Designing a minibinder against a phage minor capsid protein

The target is a phage minor capsid protein from Paenibacillaceae, possibly a single domain of it.

Target sequence: MTRNVKRRVRNAVRKVTAESMRANMAKGVNGRRTINRDILARLRKTLGDSLNTGIIDAAGRRWKPEVYVDMITRTKMMFAHMEGTINEAVAREVYYGRISRHGAKDACRLWEGRIVKLTPDAPGDYPYLEDLRGRRDIFHPRCRHLVSPVRTPE

Starting binder sequence: DLEEIKEEFKKFKNPWITDIRLEIKGTTLEINFKLYGSKYSLIYDVKKGRIVGFSGEEPLDEFDRPFFIIEFDDLLDFYQDDLKEALQ

A model of the two together, with the target as the first chain:
Amino acid sequence: MTRNVKRRVRNAVRKVTAESMRANMAKGVNGRRTINRDILARLRKTLGDSLNTGIIDAAGRRWKPEVYVDMITRTKMMFAHMEGTINEAVAREVYYGRISRHGAKDACRLWEGRIVKLTPDAPGDYPYLEDLRGRRDIFHPRCRHLVSPVRTPE
Amino acid sequence: DLEEIKEEFKKFKNPWITDIRLEIKGTTLEINFKLYGSKYSLIYDVKKGRIVGFSGEEPLDEFDRPFFIIEFDDLLDFYQDDLKEALQ
């Protein structure tokens, strides 16, 4: 298999993923499963049988298309969902959020249920949500945690 | 220009990756960086146009390793032809 075919497949996946995420999030669609299904449907339309052999990454490993798409979208959707939540909440004059709970067993457990500020100047001694990007112990690439707006910190 | 490519890699915006430095070794590019504060190296074979090594001070879990391979692939794919010309 030539390098050009493998690269064309990967480039199409990246392009379709970006386009689908932008379009769905502009319409308020936030479900990762729904967006992944849309991306995969578009990829099957664009790539046809080329997708049936799987997606070969830059290190030569073959992936099932649904797994590869999920690796790309999970993190991007987490941060895009945060941005959408912040914008919606701030527009309604809500300046705090709570990190979701789902029984984490790792370091993320220490963040579950904590109050964060959605804007840097909100009153109180709470972490500012944007400062939490890039951490290993919360909002890492595999992270499933979300932030829900709350009007009054507790 | 190789120096321009090195500067573009330093501008790579990813919240988990810092301190990117490139080393050229024949027809391979060694990308050294910090991830979560730990040191890592990614080895790119310019002739093959693919990543041939990814190692570091601490193991990456089975999600993070392929995730960061994908992130670097996007940047490397953009510069692949320029790198081939510069390293001939």

Every structure and every binding outcome here is a prediction from a computed model, and none is a measurement.

Q: The starting design is our first reference. In one of its loops, E58 forms a salt bridge with the target's R136. What does the replacement E58M do?

A: It is expected to hurt, and the mutant cannot be placed on the target with confidence. Methionine is similar in length to glutamate but uncharged, so losing the attraction to R136 is the likely cost. E58 stays.

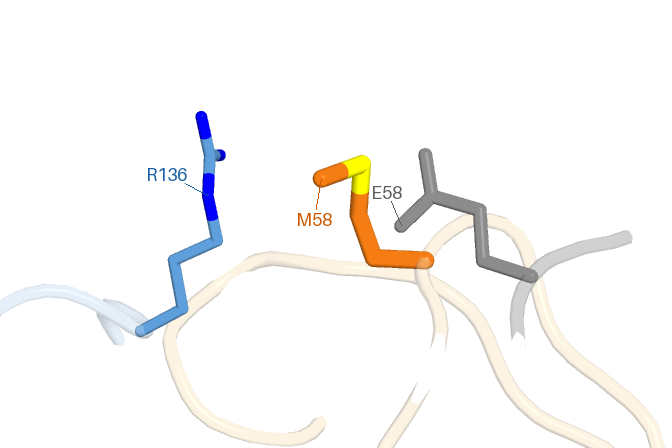
E58M beside the target's R136, with the old side chain in gray, the new one in orange and target residues in blue. Dashes in these pictures mark polar contacts in a single prediction; a bond that most other predictions lack is treated as absent in the text.

Q: The binder's I51, in strand 4, makes a backbone-to-backbone hydrogen bond with the target's A58 and rests against A58 and A59. How does I51V fare?

A: The calculation strongly favors it. Valine keeps the same contacts, and the differences appear nearby. The binder's R50 now lies against the target's A59, and its D73 gains hydrogen bonds to the target's Y68 and A58 backbone, although its D74 loses a salt bridge with R14. Valine suits a strand as isoleucine does but is one carbon smaller, which may let this region settle more closely onto the target. This mutant becomes the reference.

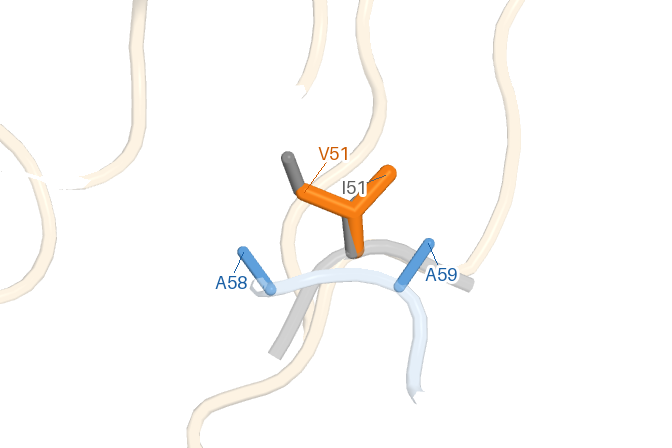
I51V with the target's A58 and A59.

Q: In helix 2, the binder's F63 touches the target's M71, P141 and R142. What happens when F63W puts a larger ring there?

A: The replacement is predicted to be deleterious. Tryptophan still reaches M71 and R142 but loses P141. Aromatic faces stack well against proline, and the bulkier double ring may be unable to take up the angle that allows this. F63 is retained.

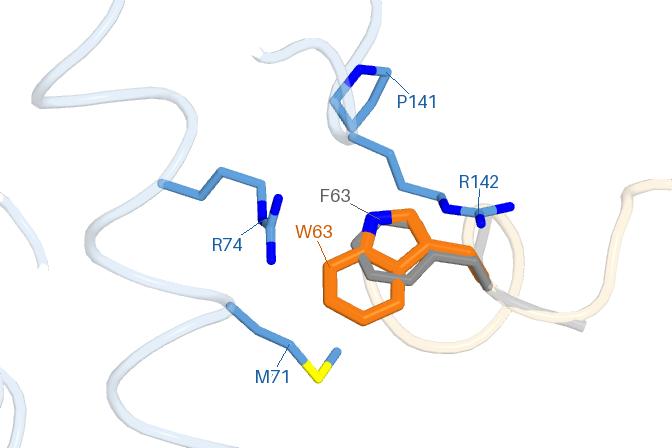
F63W among the target's M71, R74, P141 and R142.

Q: Farther along helix 2, the binder's Q80 forms a hydrogen bond with the target's R7. What should we expect from Q80H?

A: Enhanced affinity is the prediction. Histidine preserves the hydrogen bond and also lies against R7. A flat ring can offer an arginine more surface than a flexible amide does, which plausibly accounts for the gain. H80 joins V51 in the reference.

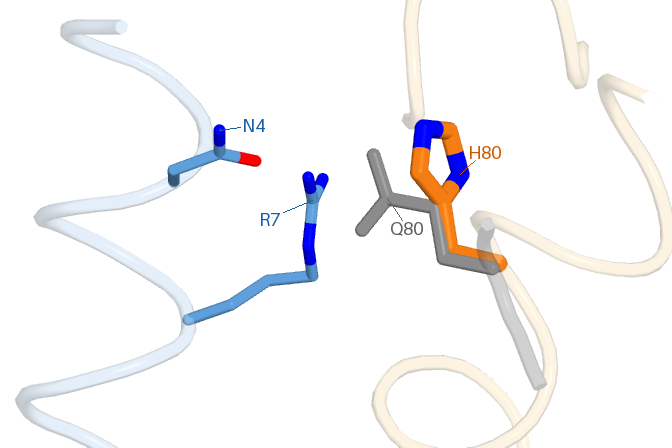
Q80H near the target's N4 and R7.

Q: The binder's D73, also in helix 2, touches the target's R10 and A58 and makes hydrogen bonds to its Y68 and A58 backbone. D73E keeps the charge and adds a carbon. Does that matter?

A: Yes, it is expected to help. Glutamate holds the existing contacts and forms salt bridges with the target's R10 and R14. Elsewhere, the binder's D77 comes to rest against R14, and its K84 is no longer close to the similarly charged R3 of the target. E73 does approach the target's acidic D57, but reaching the arginines appears to outweigh that repulsion. The reference now carries V51, E73 and H80.

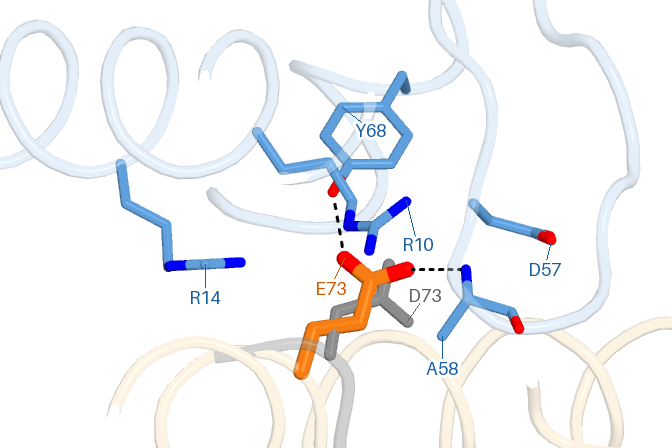
D73E with the target's R10, R14, D57, A58 and Y68.

Q: The binder's F68, in helix 2, sits against the target's P141. What comes of adding a hydroxyl with F68Y?

A: Affinity is expected to fall sharply. The tyrosine still touches P141, but the binder's F63 loses that proline and its W16 loses the target's G134. Perhaps the hydroxyl is hard to accommodate and displaces neighboring aromatic side chains, so that a small addition disturbs a whole patch. We keep F68.

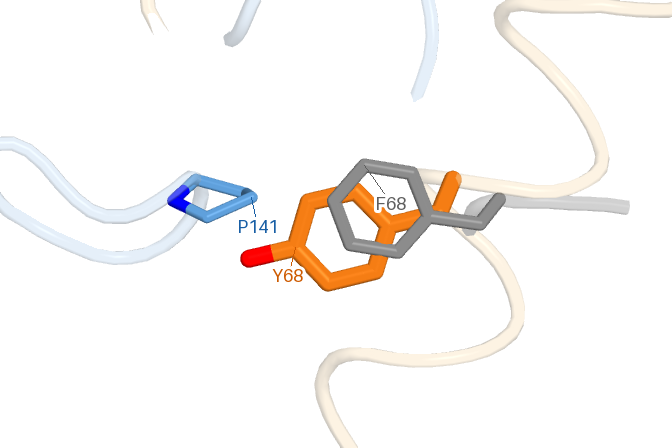
F68Y next to the target's P141.

Q: P15, in a binder loop, contacts the target's F79. How does the calculation judge P15I?

A: It disfavors the mutant. Isoleucine keeps F79 and adds the target's R133, while the binder's K84 again comes near the positive R3. The contacts do not clearly explain the result. One possibility is that proline's rigidity helps hold the binder's adjacent W16 in place against the target. P15 remains.

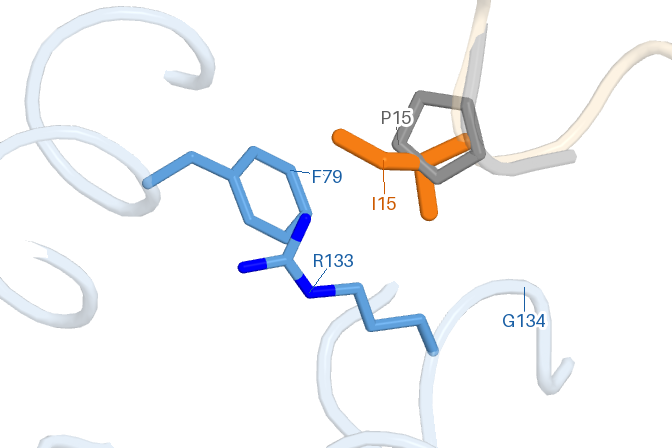
P15I with the target's F79, R133 and G134.

Q: The binder's D77, in helix 2, lies along the target's R7 and R14 and forms salt bridges with R10 and R14. What does lengthening this acid with D77E bring?

A: A predicted reduction in affinity. Glutamate keeps the contact with R7 and the bridge to R10 but lets go of R14, and the binder's E73 no longer nestles against R10. The binder's I70 gains a backbone hydrogen bond to R14 and a contact with the target's D57, apparently too little to compensate. The same replacement was favored at position 73, which suggests that each acid's length must match its distance from the arginines. D77 stays.

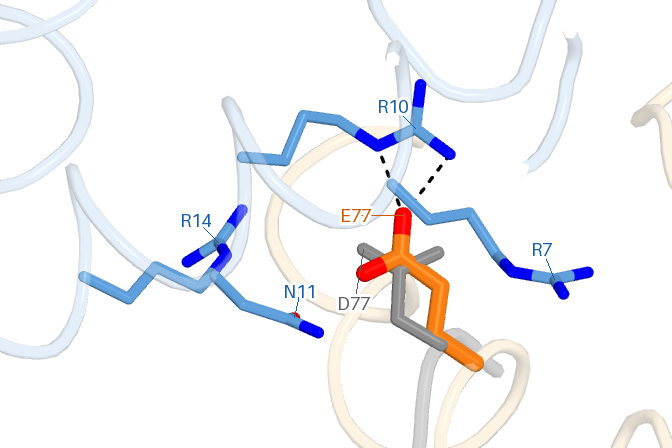
D77E facing the target's R7, R10, N11 and R14.

Q: In the current reference, the binder's F63 touches the target's R74, P141 and R142. What if F63L makes it smaller and aliphatic?

A: This is expected to hurt. Leucine retains only R142, and the binder's E73 loses its salt bridge with R10. Binder residues P15, W16 and Y36 pick up the target's R133, M78 and G134 respectively, without making up the difference. Like tryptophan, leucine gives up P141, so that contact may be what phenylalanine chiefly supplies. The reference is unchanged.

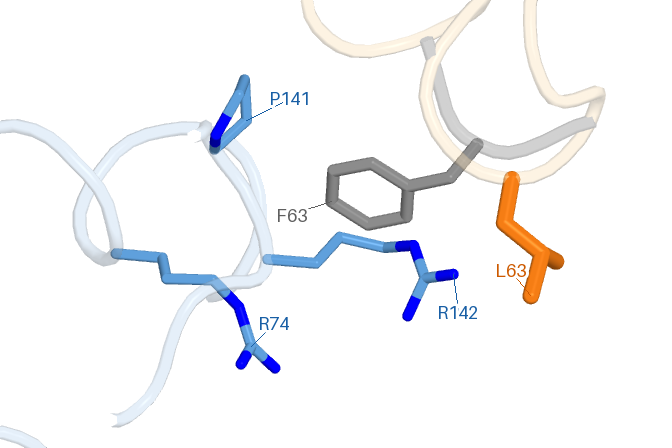
F63L with the target's R74, P141 and R142.

Q: The binder's E71, in helix 2, only grazes the target's K76. What follows from reversing its charge with E71R?

A: The mutant is predicted to be highly deleterious, and modelling finds no reliable bound arrangement. Charges act at a distance, so an arginine here may be repelled by K76 and the generally basic surface around the site. A residue that makes little contact is evidently not always free to change. E71 is kept.

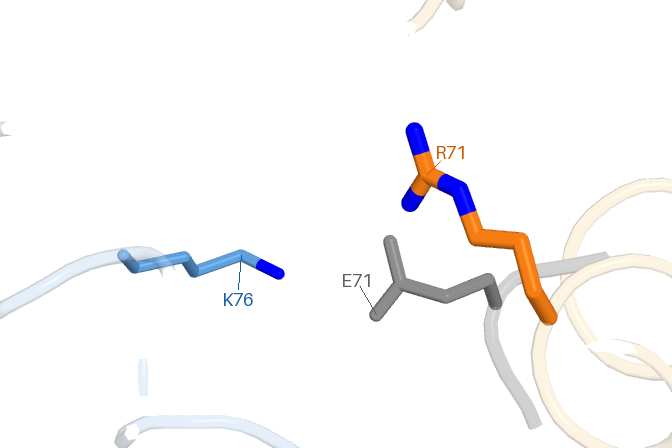
E71R near the target's K76, with the mutant laid onto the reference's pose.

Q: The binder's E73 forms salt bridges with the target's R10 and R14, makes hydrogen bonds to its Y68 and A58 backbone, and touches D57. Where does E73P leave us?

A: With a mutant that the calculation strongly disfavors and cannot position with confidence. Proline has no carboxylate for those salt bridges and hydrogen bonds, and it lacks the backbone NH that a helix needs. Both probably contribute, though this mutant cannot separate them. E73 remains in the reference.

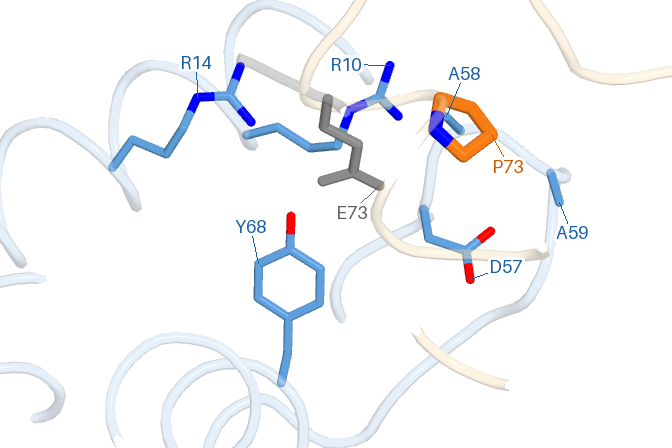
E73P, laid onto the reference's pose, with the target's R10, R14, D57, A58, A59 and Y68.

Q: In helix 2, the binder's F67 fits against the target's M71, T75 and P141. What is the effect of F67A?

A: It is expected to reduce affinity greatly, and no trustworthy complex emerges. The ring spans a target helix and the loop carrying P141. Alanine's methyl group cannot fill that space and would likely leave a gap in the hydrophobic center of the interface. F67 stays.

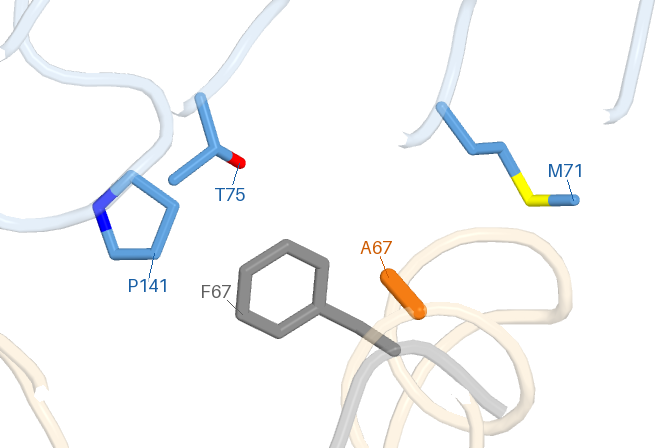
F67A with the target's M71, T75 and P141.

Q: In the reference as it now stands, the binder's H80 leans on the target's R7, without the earlier hydrogen bond. How does H80Y compare?

A: It is predicted to be about neutral. Tyrosine leans on R7 as well. This fits the idea that a flat ring against the arginine is what counts here, with its exact identity mattering less. With no clear gain, H80 is retained.

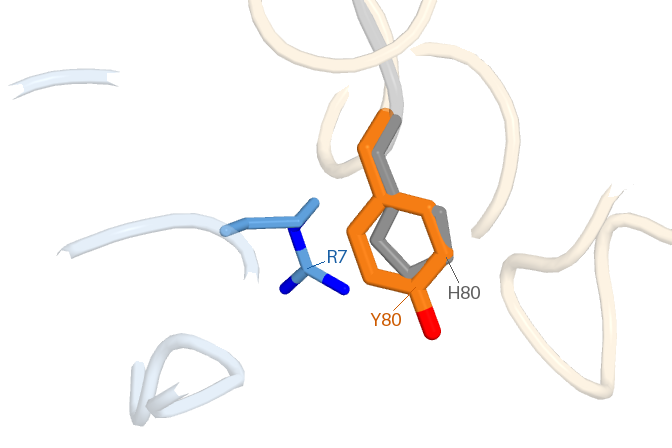
H80Y beside the target's R7.

Q: We return to the binder's F63 and its contacts with the target's R74, P141 and R142. What about the beta-branched side chain of F63I?

A: The calculation disfavors it. Isoleucine, like leucine, touches only R142. All the replacements tried here are hydrophobic and all lose P141, so the site seems to need phenylalanine's particular size and flat shape. F63 stays.

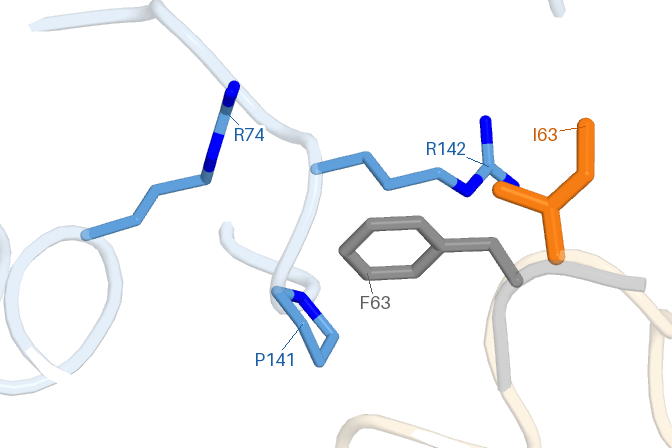
F63I with the target's R74, P141 and R142.

Q: The binder's F68 rests on the target's P141. What happens when F68H gives it a smaller, more polar ring?

A: This is expected to hurt badly, and the model gives no dependable placement for the mutant. Tyrosine and histidine both bring polar atoms to this position and both fare much worse, suggesting that it needs a wholly nonpolar ring. F68 is kept.

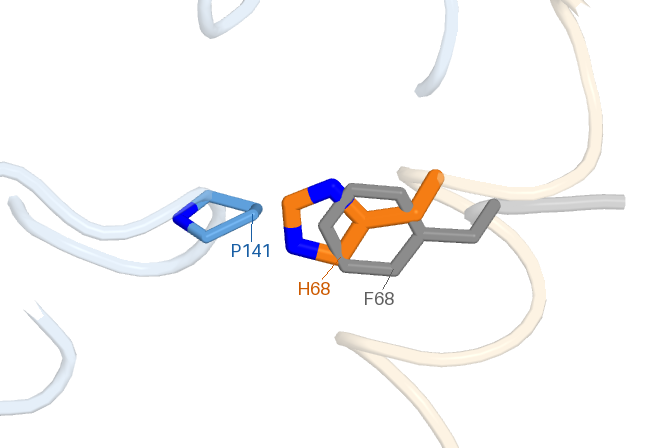
F68H near the target's P141, with the mutant laid onto the reference's pose.

The best design overall carries I51V, D73E and Q80H. The calculation favors it strongly over the starting design and models its interface with confidence.

Final binder sequence: DLEEIKEEFKKFKNPWITDIRLEIKGTTLEINFKLYGSKYSLIYDVKKGRVVGFSGEEPLDEFDRPFFIIEFEDLLDFYHDDLKEALQ

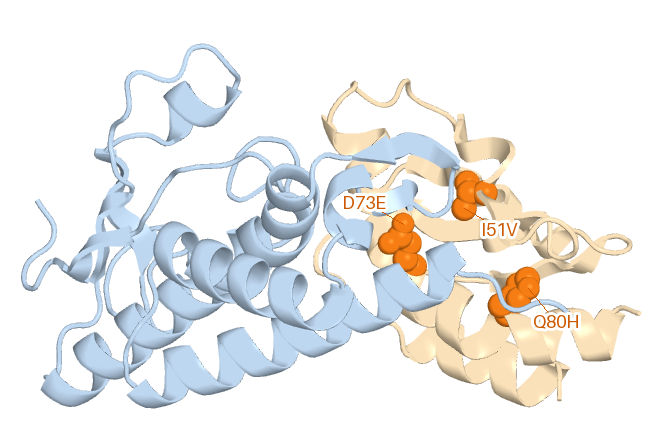
The whole final complex, with the target in pale blue, the binder in pale orange and the side chains that differ from the start as orange spheres.

What does this target want from a binder? The predictions favor an aromatic cluster around the target's P141, with phenylalanine at binder positions 63, 67 and 68. The binder's W16, never varied here, also touches that proline, and proline is preferred to isoleucine beside it at position 15. Where the binder's strand meets the target's A58 and A59, the smaller valine is favored over isoleucine at position 51.

The target's R10 and R14 call for acids of the right reach, glutamate at binder position 73 and aspartate at 77, supported by the binder's D74. Its R7 is best met by a ring at position 80, either histidine or tyrosine. Glutamate is also worth keeping at binder positions 58 and 71, which can face the target's R136 and K76.

The predictions argue against resizing the phenylalanines at 63 and 67, adding polar atoms at 68, putting proline into helix 2 at 73, and removing or reversing the negative charges that face this basic surface.